A tyrosine on a strand of the flavin prenyltransferase UbiX lay where both chains of an antibody Fv met their target, in a site that mixed charged and hydrophobic side chains. All structures and binding outcomes in this study were computed, and none was measured.

Target: MSVIIAITGASGIVLAERLIEELSKIKNIEIYTIISKNAENIMNYETFDIEKVRRLSGYIYREDELDAEISSSSFIADAMVIVPCSMKTLSSIANGFSDNLITRVAENILKLNKKLVVVPRDTPLSLNAIENMRKLKLQNALILPPNMAYYYKPKTVDDVTNFFVGKILDALGIENKLYERWKCQGFD

Starting Fv: VH: QVQLVESGGGVVQPGRSLRLSCAASGFTVSEARNHWVRQAPGKGLEWVAVIEPSTGATSYIESVKGRFTISRDNSKNTLYLQMNSLRVEDTAVYYCALVESYNGKLLLNWGQGTLVTVSS VL: DVVMTQSPLSLAVTLGQPASISCRSTQSSPKDRLFYQYNWFQQRPGQSPRRLIYKIPNRDSGVPDRFSGSESGTDFTLKISRVEAEDVGLYYCMQMRPSRWTFGQGTKVEIK

Structure prediction before any mutation:
């Protein structure tokens, strides 16, 4: 299974780190990581273990590597996750603007009917952001904003991080035990 | 267990052709990045070519572009290097190398090498 | 294109003493380590290459802990804390990109 993880310039880059860590534990998953320039800037301000991401990713790309093999529509990945997804990246993909590696790969994922999971993060949301999410949903992207939930009774920041990473893994169809499920408590 | 066996090396005159084979077992060549690396006698390692999984896209070192072709036959689980217009400076031991991903680690397997000698 | 330059190209070491090999990338951006993988290889006489260090500083499976790797910007170092007789051979640094590998010139390690 080939999974492309794009990290863009929005708060919550730790979600990408934790997702990569969980994916790296799974045999036969090939991880292609793309890091935007703005995500690199966020790393100066948020807790993020770049050495772990570097060690655990199979391949890492800069967003300006437009000649990378993953930019070709002949490259057949199984899924792409944009986590976090900045409002700039959201708008570019929603409107078909393919000016960097992340948006080019996302366009290929969409036109080949592959799974695209978008984790948009902004508060509050503009009308344009909402409309761009609608456009992507109409193209069958999975919109997975990191909305708070407390029914699993989180005690730490790591509990919250694991909850959202677990939801992303669910969206990818990957079995996990990162959070306590309603099904495990007899509600499903 | 992954095993790689190169064959097809030998002595040829300049301008002639050879086809190298790398038979893989314990792994599927179409799922890995497949490389050829060469080492001239008494010299260092030199990367030659790669074929990508899925796309089949290829890349070559400049000195062999237009003369060498990397390919694979998925039904035989075999990697090939077609070497045309051979030159004396192509004399080397040729290794195949396969890269697969496991736990974020790139697993790298090498063959034993096959010697190509280009001389008159 | 990237060039990987090793120093020294030849190293004679007394058994049990430390050895150090340096490698430098011509791409002198400090951020290159985020996007490229840097490895160290050993080639014993008459053998295929063997990876020692992957994605510096990680030691490969079955590699003795006397081998260690470090990096600073575009400079990479392989250290052998105590050289043993079986450490004789050629050592290569390598930049690994998905579609391109670039080796250093090699360093010959000998016992004096």
């Amino acid at each position: 299974m080939s999974v492309i993880i794009a990290i863009t310039g929005a708060s919550g880059i730790v979600l990408a780190e934790r997702l990569i860590e969980e994916l790296s534990k799974i045999k036969n998953i090939e991880i292609y990581t793309i890091i935007s320039k703005n995500a690199e800037n966020i790393m100066n301000y948020e807790t993020f273990d770049i050495e772990k991401v570097r060690r655990l990713s199979g391949y890492i790309y800069r967003e300006d590597e437009l000649d990378a093999e993953i930019s070709s529509s002949s490259f057949i990945a199984d899924a792409m996750v944009i986590v976090p997804c900045s409002m700039k990246t959201l708008s570019s993909i929603a409107n078909g603007f393919s000016d960097n590696l992340i948006t080019r790969v996302a366009e290929n994922i969409l036109k080949l009917n592959k799974k695209l999971v978008v984790v948009p993060r902004d508060t509050p949301l503009s009308l344009n952001a909402i409309e761009n999410m609608r456009k992507l949903k109409l193209q069958n992207a999975l919109i997975l904003p990191p909305n708070m939930a407390y029914y699993y009774k989180p005690k730490t920041v790591d509990d919250v991080t694991n909850f959202f990473v677990g939801k992303i893994l669910d969206a990818l169809g990957i079995e996990n035990k990162l959070y306590e499920r309603w099904k495990c408590q007899g509600f499903d | 267990q992954v095993q790689l066996v190169e064959s097809g090396g030998g002595v040829v005159q300049p301008g002639r052709s050879l086809r190298l084979s790398c038979a893989a077992s314990g792994f599927t060549v179409s799922e890995a990045r497949n490389h050829w690396v060469r080492q001239a006698p008494g010299k260092g390692l030199e990367w030659v070519a790669v074929i990508e999984p899925s796309t089949g896209a290829t890349s070559y070192i400049e000195s062999v572009k237009g003369r060498f072709t990397i390919s694979r036959d998925n039904s035989k689980n075999t990697l090939y290097l077609q070497m045309n217009s051979l030159r004396v400076e192509d004399t080397a031991v040729y290794y195949c190398a396969l890269v697969e991903s496991y736990n974020g680690k790139l697993l790298l397997n090498w063959g034993q090498g096959t010697l190509v000698t280009v001389s008159s | 294109d990237v060039v990987m330059t090793q120093s020294p190209l030849s190293l004679a070491v007394t058994l049990g003493q430390p050895a150090s090999i340096s490698c430098r990338s011509t791409q002198s951006s400090p951020k290159d380590r985020l996007f490229y993988q840097y490895n160290w290889f050993q080639q014993r006489p008459g053998q295929s290459p063997r990876r020692l260090i992957y994605k510096i500083p990680n030691r490969d499976s079955g590699v003795p802990d006397r081998f260690s790797g470090s990096e600073s910007g575009t400079d990479f170092t392989l250290k052998i804390s105590r050289v043993e007789a079986e450490d004789v051979g050629l050592y290569y640094c390598m930049q690994m990109r998905p579609s391109r590998w670039t080796f250093g010139q090699g360093t010959k390690v000998e016992i004096k």

HC and LC mark the antibody's heavy and light chains, each numbered sequentially, and unprefixed residues belong to UbiX. Initially, that tyrosine, Tyr59, touched HC Arg33, HC Leu106 and LC Pro98. Each round edited the parent, the best design up to that point, and was judged against it.

## Round 1: Two heavy-chain loops

HC Ser54→Arg, HC Ser101→Asp and HC Tyr102→Phe replaced residues that grazed Ile76, lay against Glu30 and rested on Lys27, respectively. Predicted affinity decreased, and the edits were dropped. No reliable complex emerged. An aspartate beside Glu30 may have been repelled, but the three effects could not be separated.

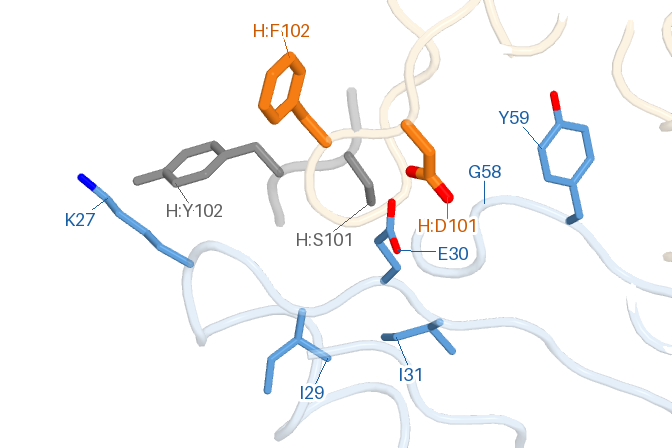
HC Ser101→Asp and HC Tyr102→Phe near Lys27, Glu30 and Tyr59, with old side chains gray, new ones orange and target residues blue. Throughout, dashed lines are the polar contacts of just the one model drawn; some don't hold up in repeat predictions, and the text doesn't count them.

## Round 2: A glutamate in CDR-H2

HC Glu52→Gln neutralized a side chain that sat close to Glu69. The variant was a better predicted binder and became the parent. The glutamine only brushed Phe75, so the gain probably came from relieving repulsion between like charges.

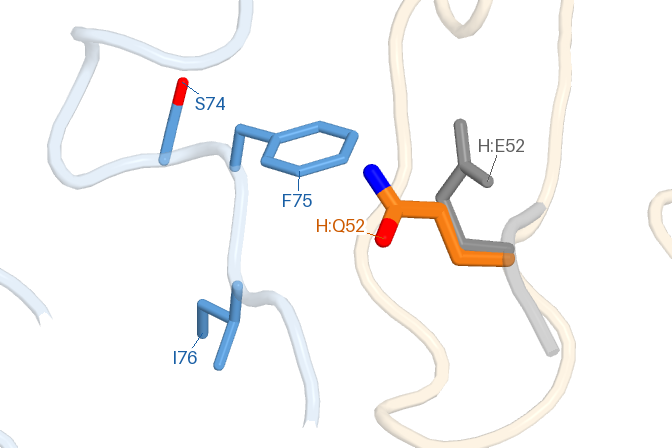
HC Glu52→Gln beside Ser74, Phe75 and Ile76, with the old binder overlaid on the new pose.

## Round 3: Light-chain leucine and proline

LC Leu34→Ser shortened a CDR-L1 residue lying against Arg54, while LC Pro98→Ile replaced a CDR-L3 ring touching Tyr32 and Tyr59. The calculation strongly disfavored the pair and gave no dependable pose. Either the lost hydrophobic surface or the loss of proline's backbone restraint could have been responsible.

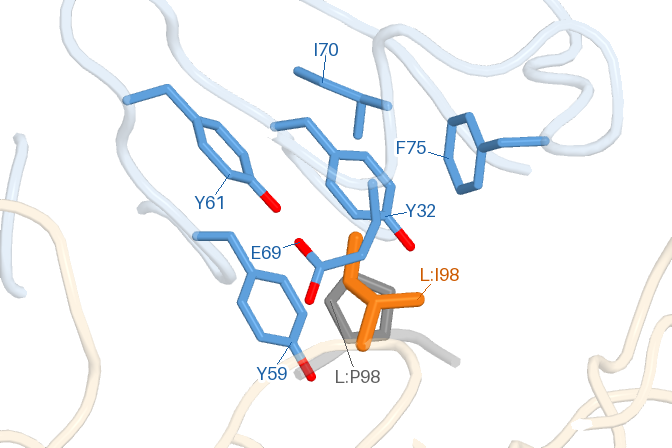
LC Pro98→Ile among Tyr32, Tyr59, Tyr61 and Phe75.

## Round 4: Two hydroxyl groups

HC Gly104→Ser altered a CDR-H3 residue skimming Ser24, Arg55, Leu56 and Ser57. LC Ile56→Thr altered one whose backbone hydrogen-bonded to Arg54. This design underperformed badly in silico, and its placement was uncertain. Threonine could in principle have kept the backbone bond, which cast suspicion, without proof, on crowding at the glycine.

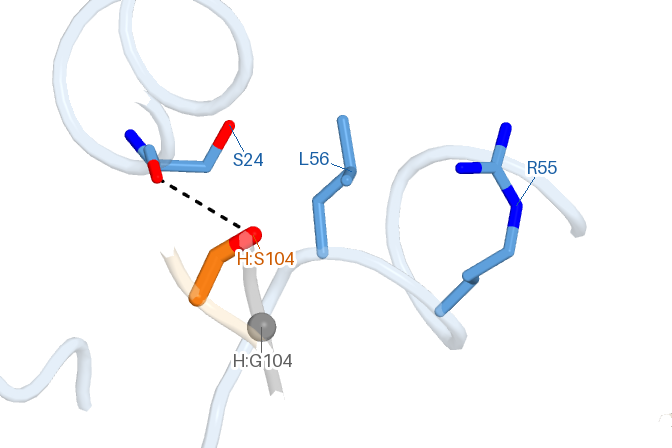
HC Gly104→Ser facing Ser24, Arg55 and Leu56.

## Round 5: Branched side chains for rings

LC Phe35→Ile replaced a contact with Tyr61, Arg62 and Glu65, and LC Pro98→Val again changed the residue against Tyr32 and Tyr59. Predicted affinity decreased sharply, with no credible docking. Both designs lacking the proline had now fared poorly, suggesting that its ring suited the tyrosines, although each had carried a second edit.

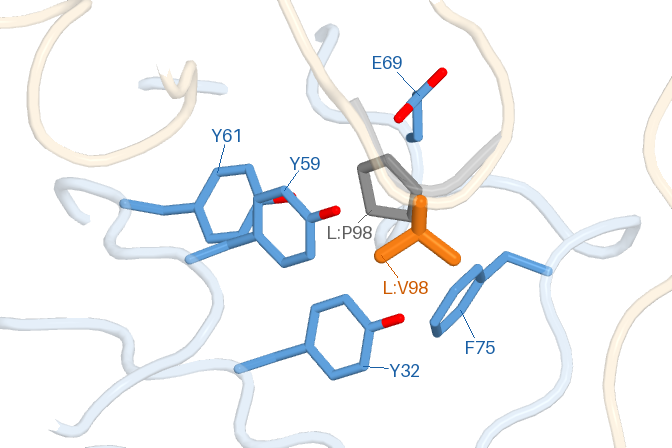
LC Pro98→Val near Tyr32, Tyr59 and Tyr61, with the variant overlaid on the earlier pose.

## Round 6: Moving hydroxyls in both chains

HC Ser101→Gly removed a side chain that hydrogen-bonded to the backbone of Ile29, at a position whose own backbone bonded to Asn28. LC Phe35→Tyr added a hydroxyl to the ring against Tyr61, Arg62 and Glu65. The result was a much poorer predicted binder that could not be placed reliably. Losing the serine's anchor was a plausible cause, though the tyrosine may have contributed.

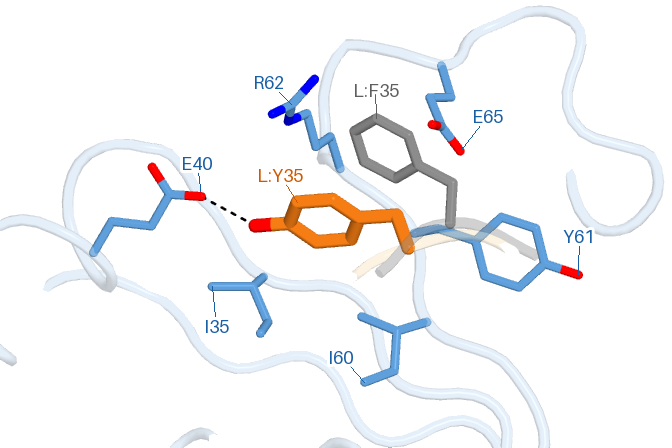
LC Phe35→Tyr beside Tyr61, Arg62 and Glu65.

## Round 7: Larger hydrophobic residues

HC Ala32→Val, HC Ser54→Ile and HC Leu106→Phe enlarged residues that did little at the interface. The alanine had no stable partner, the serine grazed Asp78 and the leucine grazed Tyr59. The combination outperformed the parent in silico and replaced it.

HC Val32 brushed Asn28, HC Ile54 settled against Met1, and HC Phe106 covered Gly58 and Tyr59. The backbone of LC Ser99 also gained a hydrogen bond to Glu69. Filling loose spaces probably helped, but no single edit could be credited.

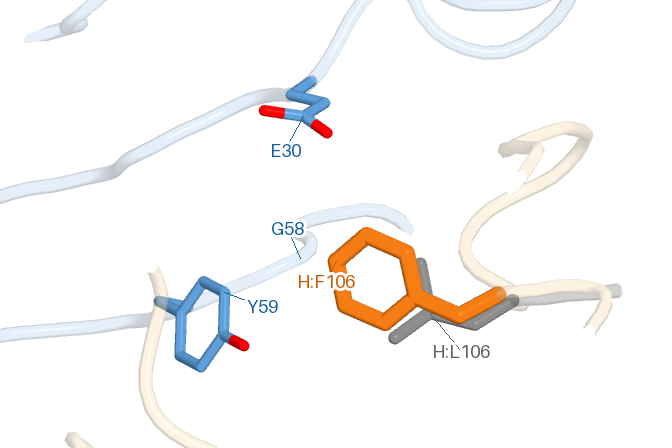
HC Leu106→Phe beside Glu30, Gly58 and Tyr59.

## Round 8: The CDR-H3 glycine

HC Gly104→Tyr, made alone, put a ring where glycine had lightly touched Ser24 and the stretch from Arg55 to Ser57. It was heavily disfavored by the calculation, and no trustworthy pose remained. The loop probably passed too close to admit a side chain, or needed a backbone shape that glycine adopts most easily.

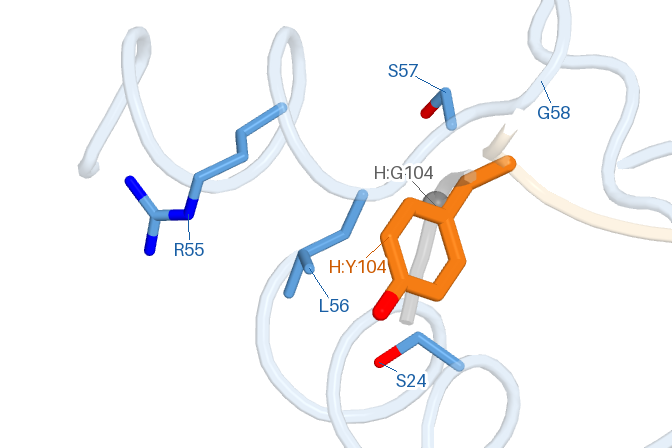
HC Gly104→Tyr facing Ser24, Arg55, Leu56 and Ser57.

## Round 9: Both CDR3 loops

HC Gly104→Leu revisited that close approach, alongside LC Ser99→Trp at the residue whose backbone bonded to Glu69. Predicted affinity fell steeply, and the binding mode was unresolved. Small, aromatic and aliphatic replacements of the glycine had all accompanied large losses, so the result said little about the tryptophan.

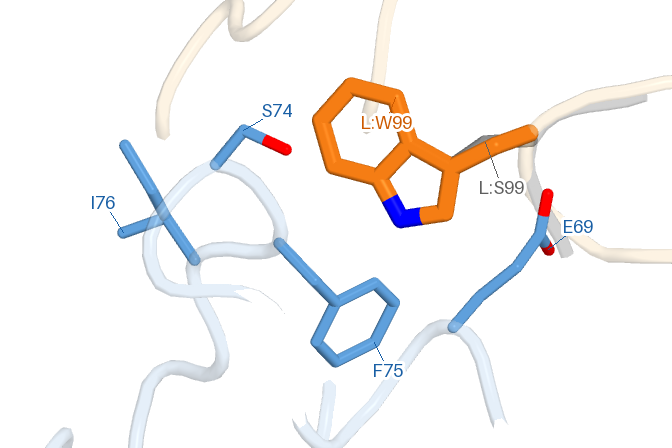
LC Ser99→Trp near Glu69, Ser74 and Phe75, with the variant overlaid on the earlier pose.

## Round 10: An aspartate in CDR-L1

LC Asp32→Tyr replaced the salt-bridge partner of Arg62. The variant was a poorer predicted binder and was set aside. The tyrosine lay against Asp67 and hydrogen-bonded to it, but these contacts apparently did not repay the lost charge pair.

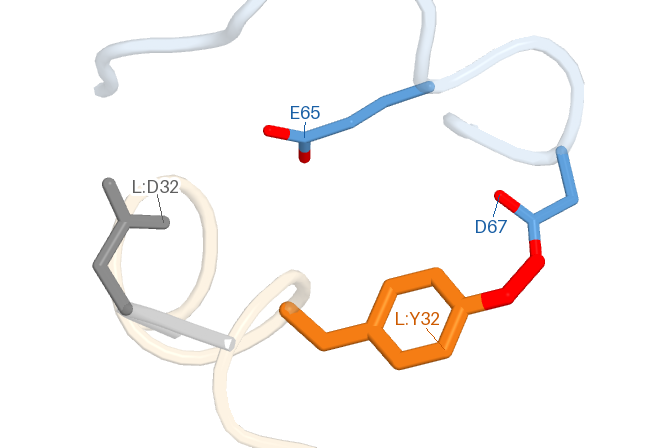
LC Asp32→Tyr near Glu65 and Asp67, with the old binder overlaid on the new pose.

## Round 11: A lysine in CDR-L2

LC Lys55→Tyr changed a side chain that hydrogen-bonded to the backbones of Arg55 and Ser57. The design underperformed by a wide margin in silico and lacked a convincing pose. Lysine's flexible, charged tip probably suited the carbonyls at this helix end, an arrangement a rigid phenol could hardly reproduce.

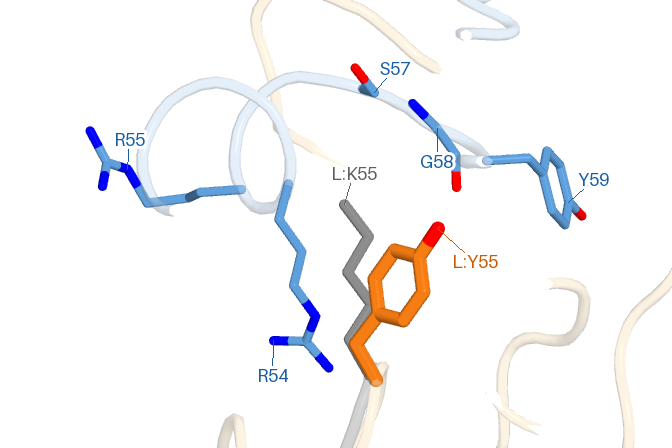
LC Lys55→Tyr beside Arg55, Ser57 and Gly58.

## Round 12: A leucine in CDR-H3

HC Leu108→Ile changed the branching of a residue with no lasting target contact. The calculation favored it, and it was carried forward. Isoleucine made no steady contact either, so the contacts left the gain unexplained.

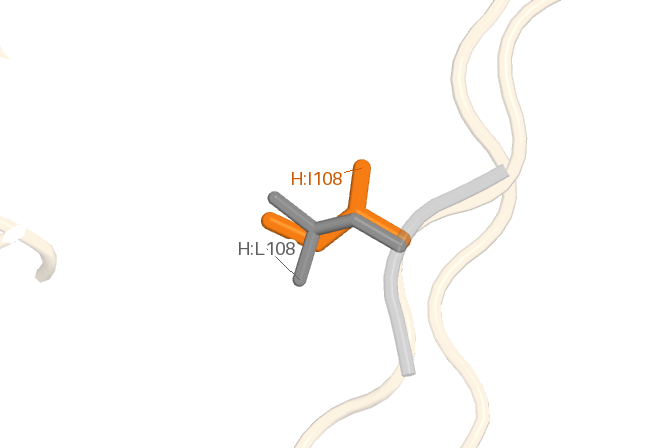
HC Leu108→Ile, with no target residue close enough to be drawn.

## Round 13: The CDR-H3 serine

HC Ser101→Gly, now on its own, altered the residue hydrogen-bonded to Asn28 and Ile29. It gave a far poorer predicted binder. The Fv adopted a different pose, in which the glycine had no stable partner. The serine's hydroxyl and more restricted backbone probably held the loop in register, and this edit alone could have accounted for round 6.

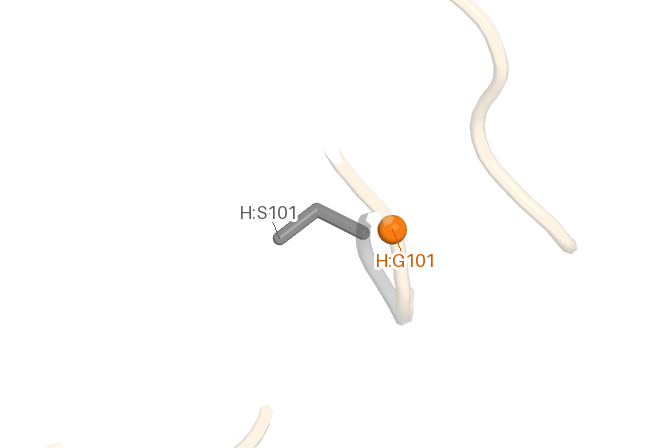
HC Ser101→Gly, with the old binder overlaid on the new pose and no target residue close enough to be drawn.

## Round 14: Proline and phenylalanine

HC Pro53→Leu replaced a residue grazing Ser2 and Glu30, and LC Phe35→Ile replaced the ring on Tyr61. Predicted affinity was essentially unchanged, so the parent stayed.

HC Leu53 lay against Met1, Ser2 and Glu30, and LC Ile35 against Tyr61 and Glu65. HC Ser101 and LC Arg33 gained contacts, while HC Ile54 lost Met1, so gains and losses may have cancelled. The tolerance of LC Ile35 here pointed toward the proline edit as the trouble in round 5.

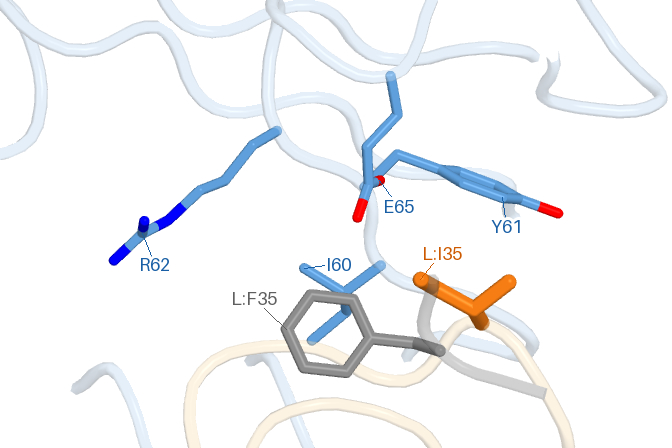
LC Phe35→Ile beside Ile60, Tyr61 and Glu65.

## Round 15: An aromatic residue at HC 52

HC Gln52→Tyr replaced an amide that by now hydrogen-bonded to the backbone of Ile76. The calculation disfavored the edit. The tyrosine rested on Phe75, but the backbone bond was gone. HC Arg33 exchanged its bond to Tyr32 for contact with Glu30, HC Ala57 left Ile76, and LC Gln37 left Tyr59. The bulky ring seemed to have unsettled the wider interface.

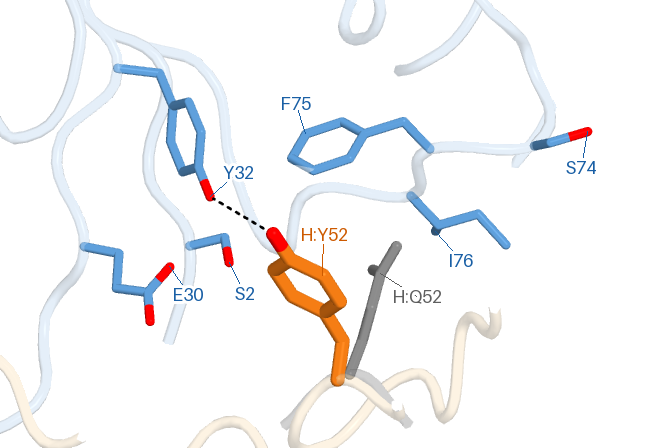
HC Gln52→Tyr among Tyr32, Ser74, Phe75 and Ile76.

## Round 16: Two small polar residues

HC Thr55→Ser trimmed a residue against Ile76, and LC Ser99→Ile replaced one that bonded to Glu69 through both backbone and side chain. Predicted affinity increased, and this design became the parent.

HC Ser55 still touched Ile76. LC Ile99 kept the backbone bond and spread across Glu69, Ser74 and Phe75. New hydrogen bonds joined HC Arg33 to Ser2, LC Phe35 to Ile60 and LC Met96 to Tyr59. The added hydrophobic contact was a likely contributor, though neither edit was tested alone.

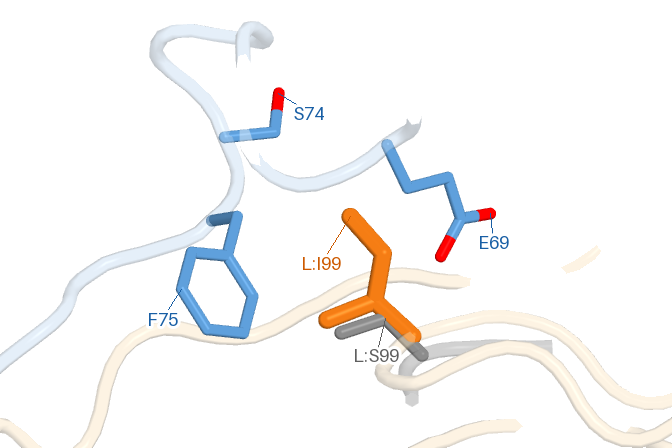
LC Ser99→Ile beside Glu69, Ser74 and Phe75.

## Round 17: An aliphatic residue at HC 52

HC Gln52→Ile removed an amide now bonded to the backbones of both Ser74 and Ile76. The variant was strongly disfavored by the calculation. Isoleucine found no steady partner. HC Arg33 lost Ser2 while gaining contact with Glu30, HC Ala57 lost Ile76, and LC Phe35 lost Ala68. Of the residues tried here, glutamine apparently best combined reach, hydrogen bonding and neutrality.

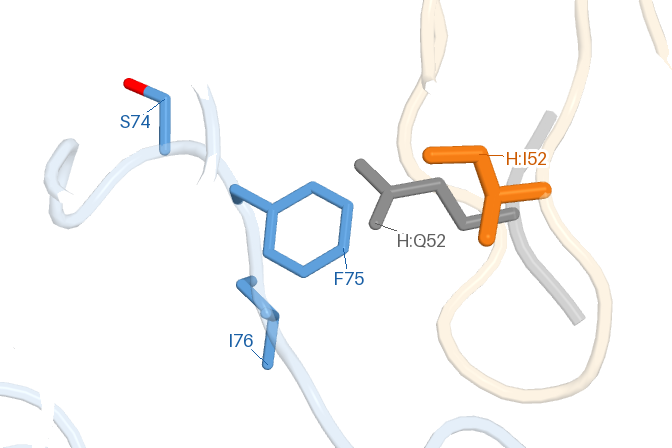
HC Gln52→Ile facing Ser74, Phe75 and Ile76.

## The resulting design

The best design came from round 16. It carried HC Ala32→Val, HC Glu52→Gln, HC Ser54→Ile, HC Thr55→Ser, HC Leu106→Phe, HC Leu108→Ile and LC Ser99→Ile. It was a far better predicted binder than the starting Fv, and its interface was modeled with confidence.

Final Fv: VH: QVQLVESGGGVVQPGRSLRLSCAASGFTVSEVRNHWVRQAPGKGLEWVAVIQPISGATSYIESVKGRFTISRDNSKNTLYLQMNSLRVEDTAVYYCALVESYNGKFLINWGQGTLVTVSS VL: DVVMTQSPLSLAVTLGQPASISCRSTQSSPKDRLFYQYNWFQQRPGQSPRRLIYKIPNRDSGVPDRFSGSESGTDFTLKISRVEAEDVGLYYCMQMRPIRWTFGQGTKVEIK

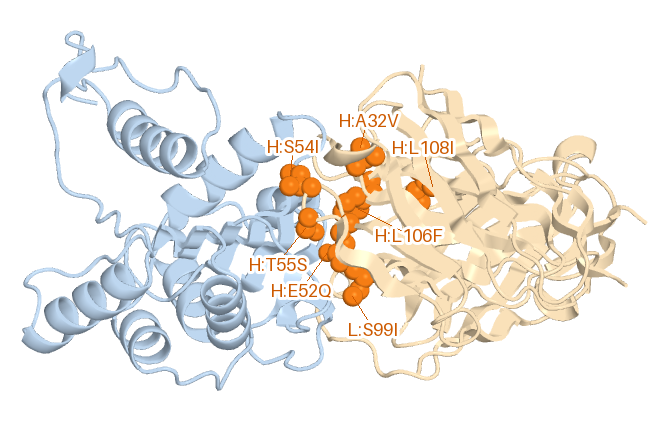
The final complex, with UbiX pale blue, the Fv pale orange and the side chains that differ from the start as orange spheres.

## What the site favored

The predictions favored polar side chains that bonded to the target's exposed backbone: HC Gln52 at Ser74 and Ile76, HC Ser101 at Ile29, and LC Lys55 at Arg55 and Ser57. They also favored glycine at HC 104 and, less directly, proline at LC 98 against Tyr32 and Tyr59.

Around these anchors, hydrophobic side chains were favored at HC 106 over Tyr59, HC 54 against Met1 and LC 99 against Phe75, though only in combined edits. LC 35 held phenylalanine or, in one combination, isoleucine against Tyr61. In the final model, HC Arg33 paired with Glu30 and LC Arg97 with Glu69, although neither was varied.

The changes to avoid, according to the calculations, were an acid or a hydrophobic residue at HC 52, any side chain at HC 104, loss of the serine at HC 101, and tyrosine in place of LC Asp32 or LC Lys55.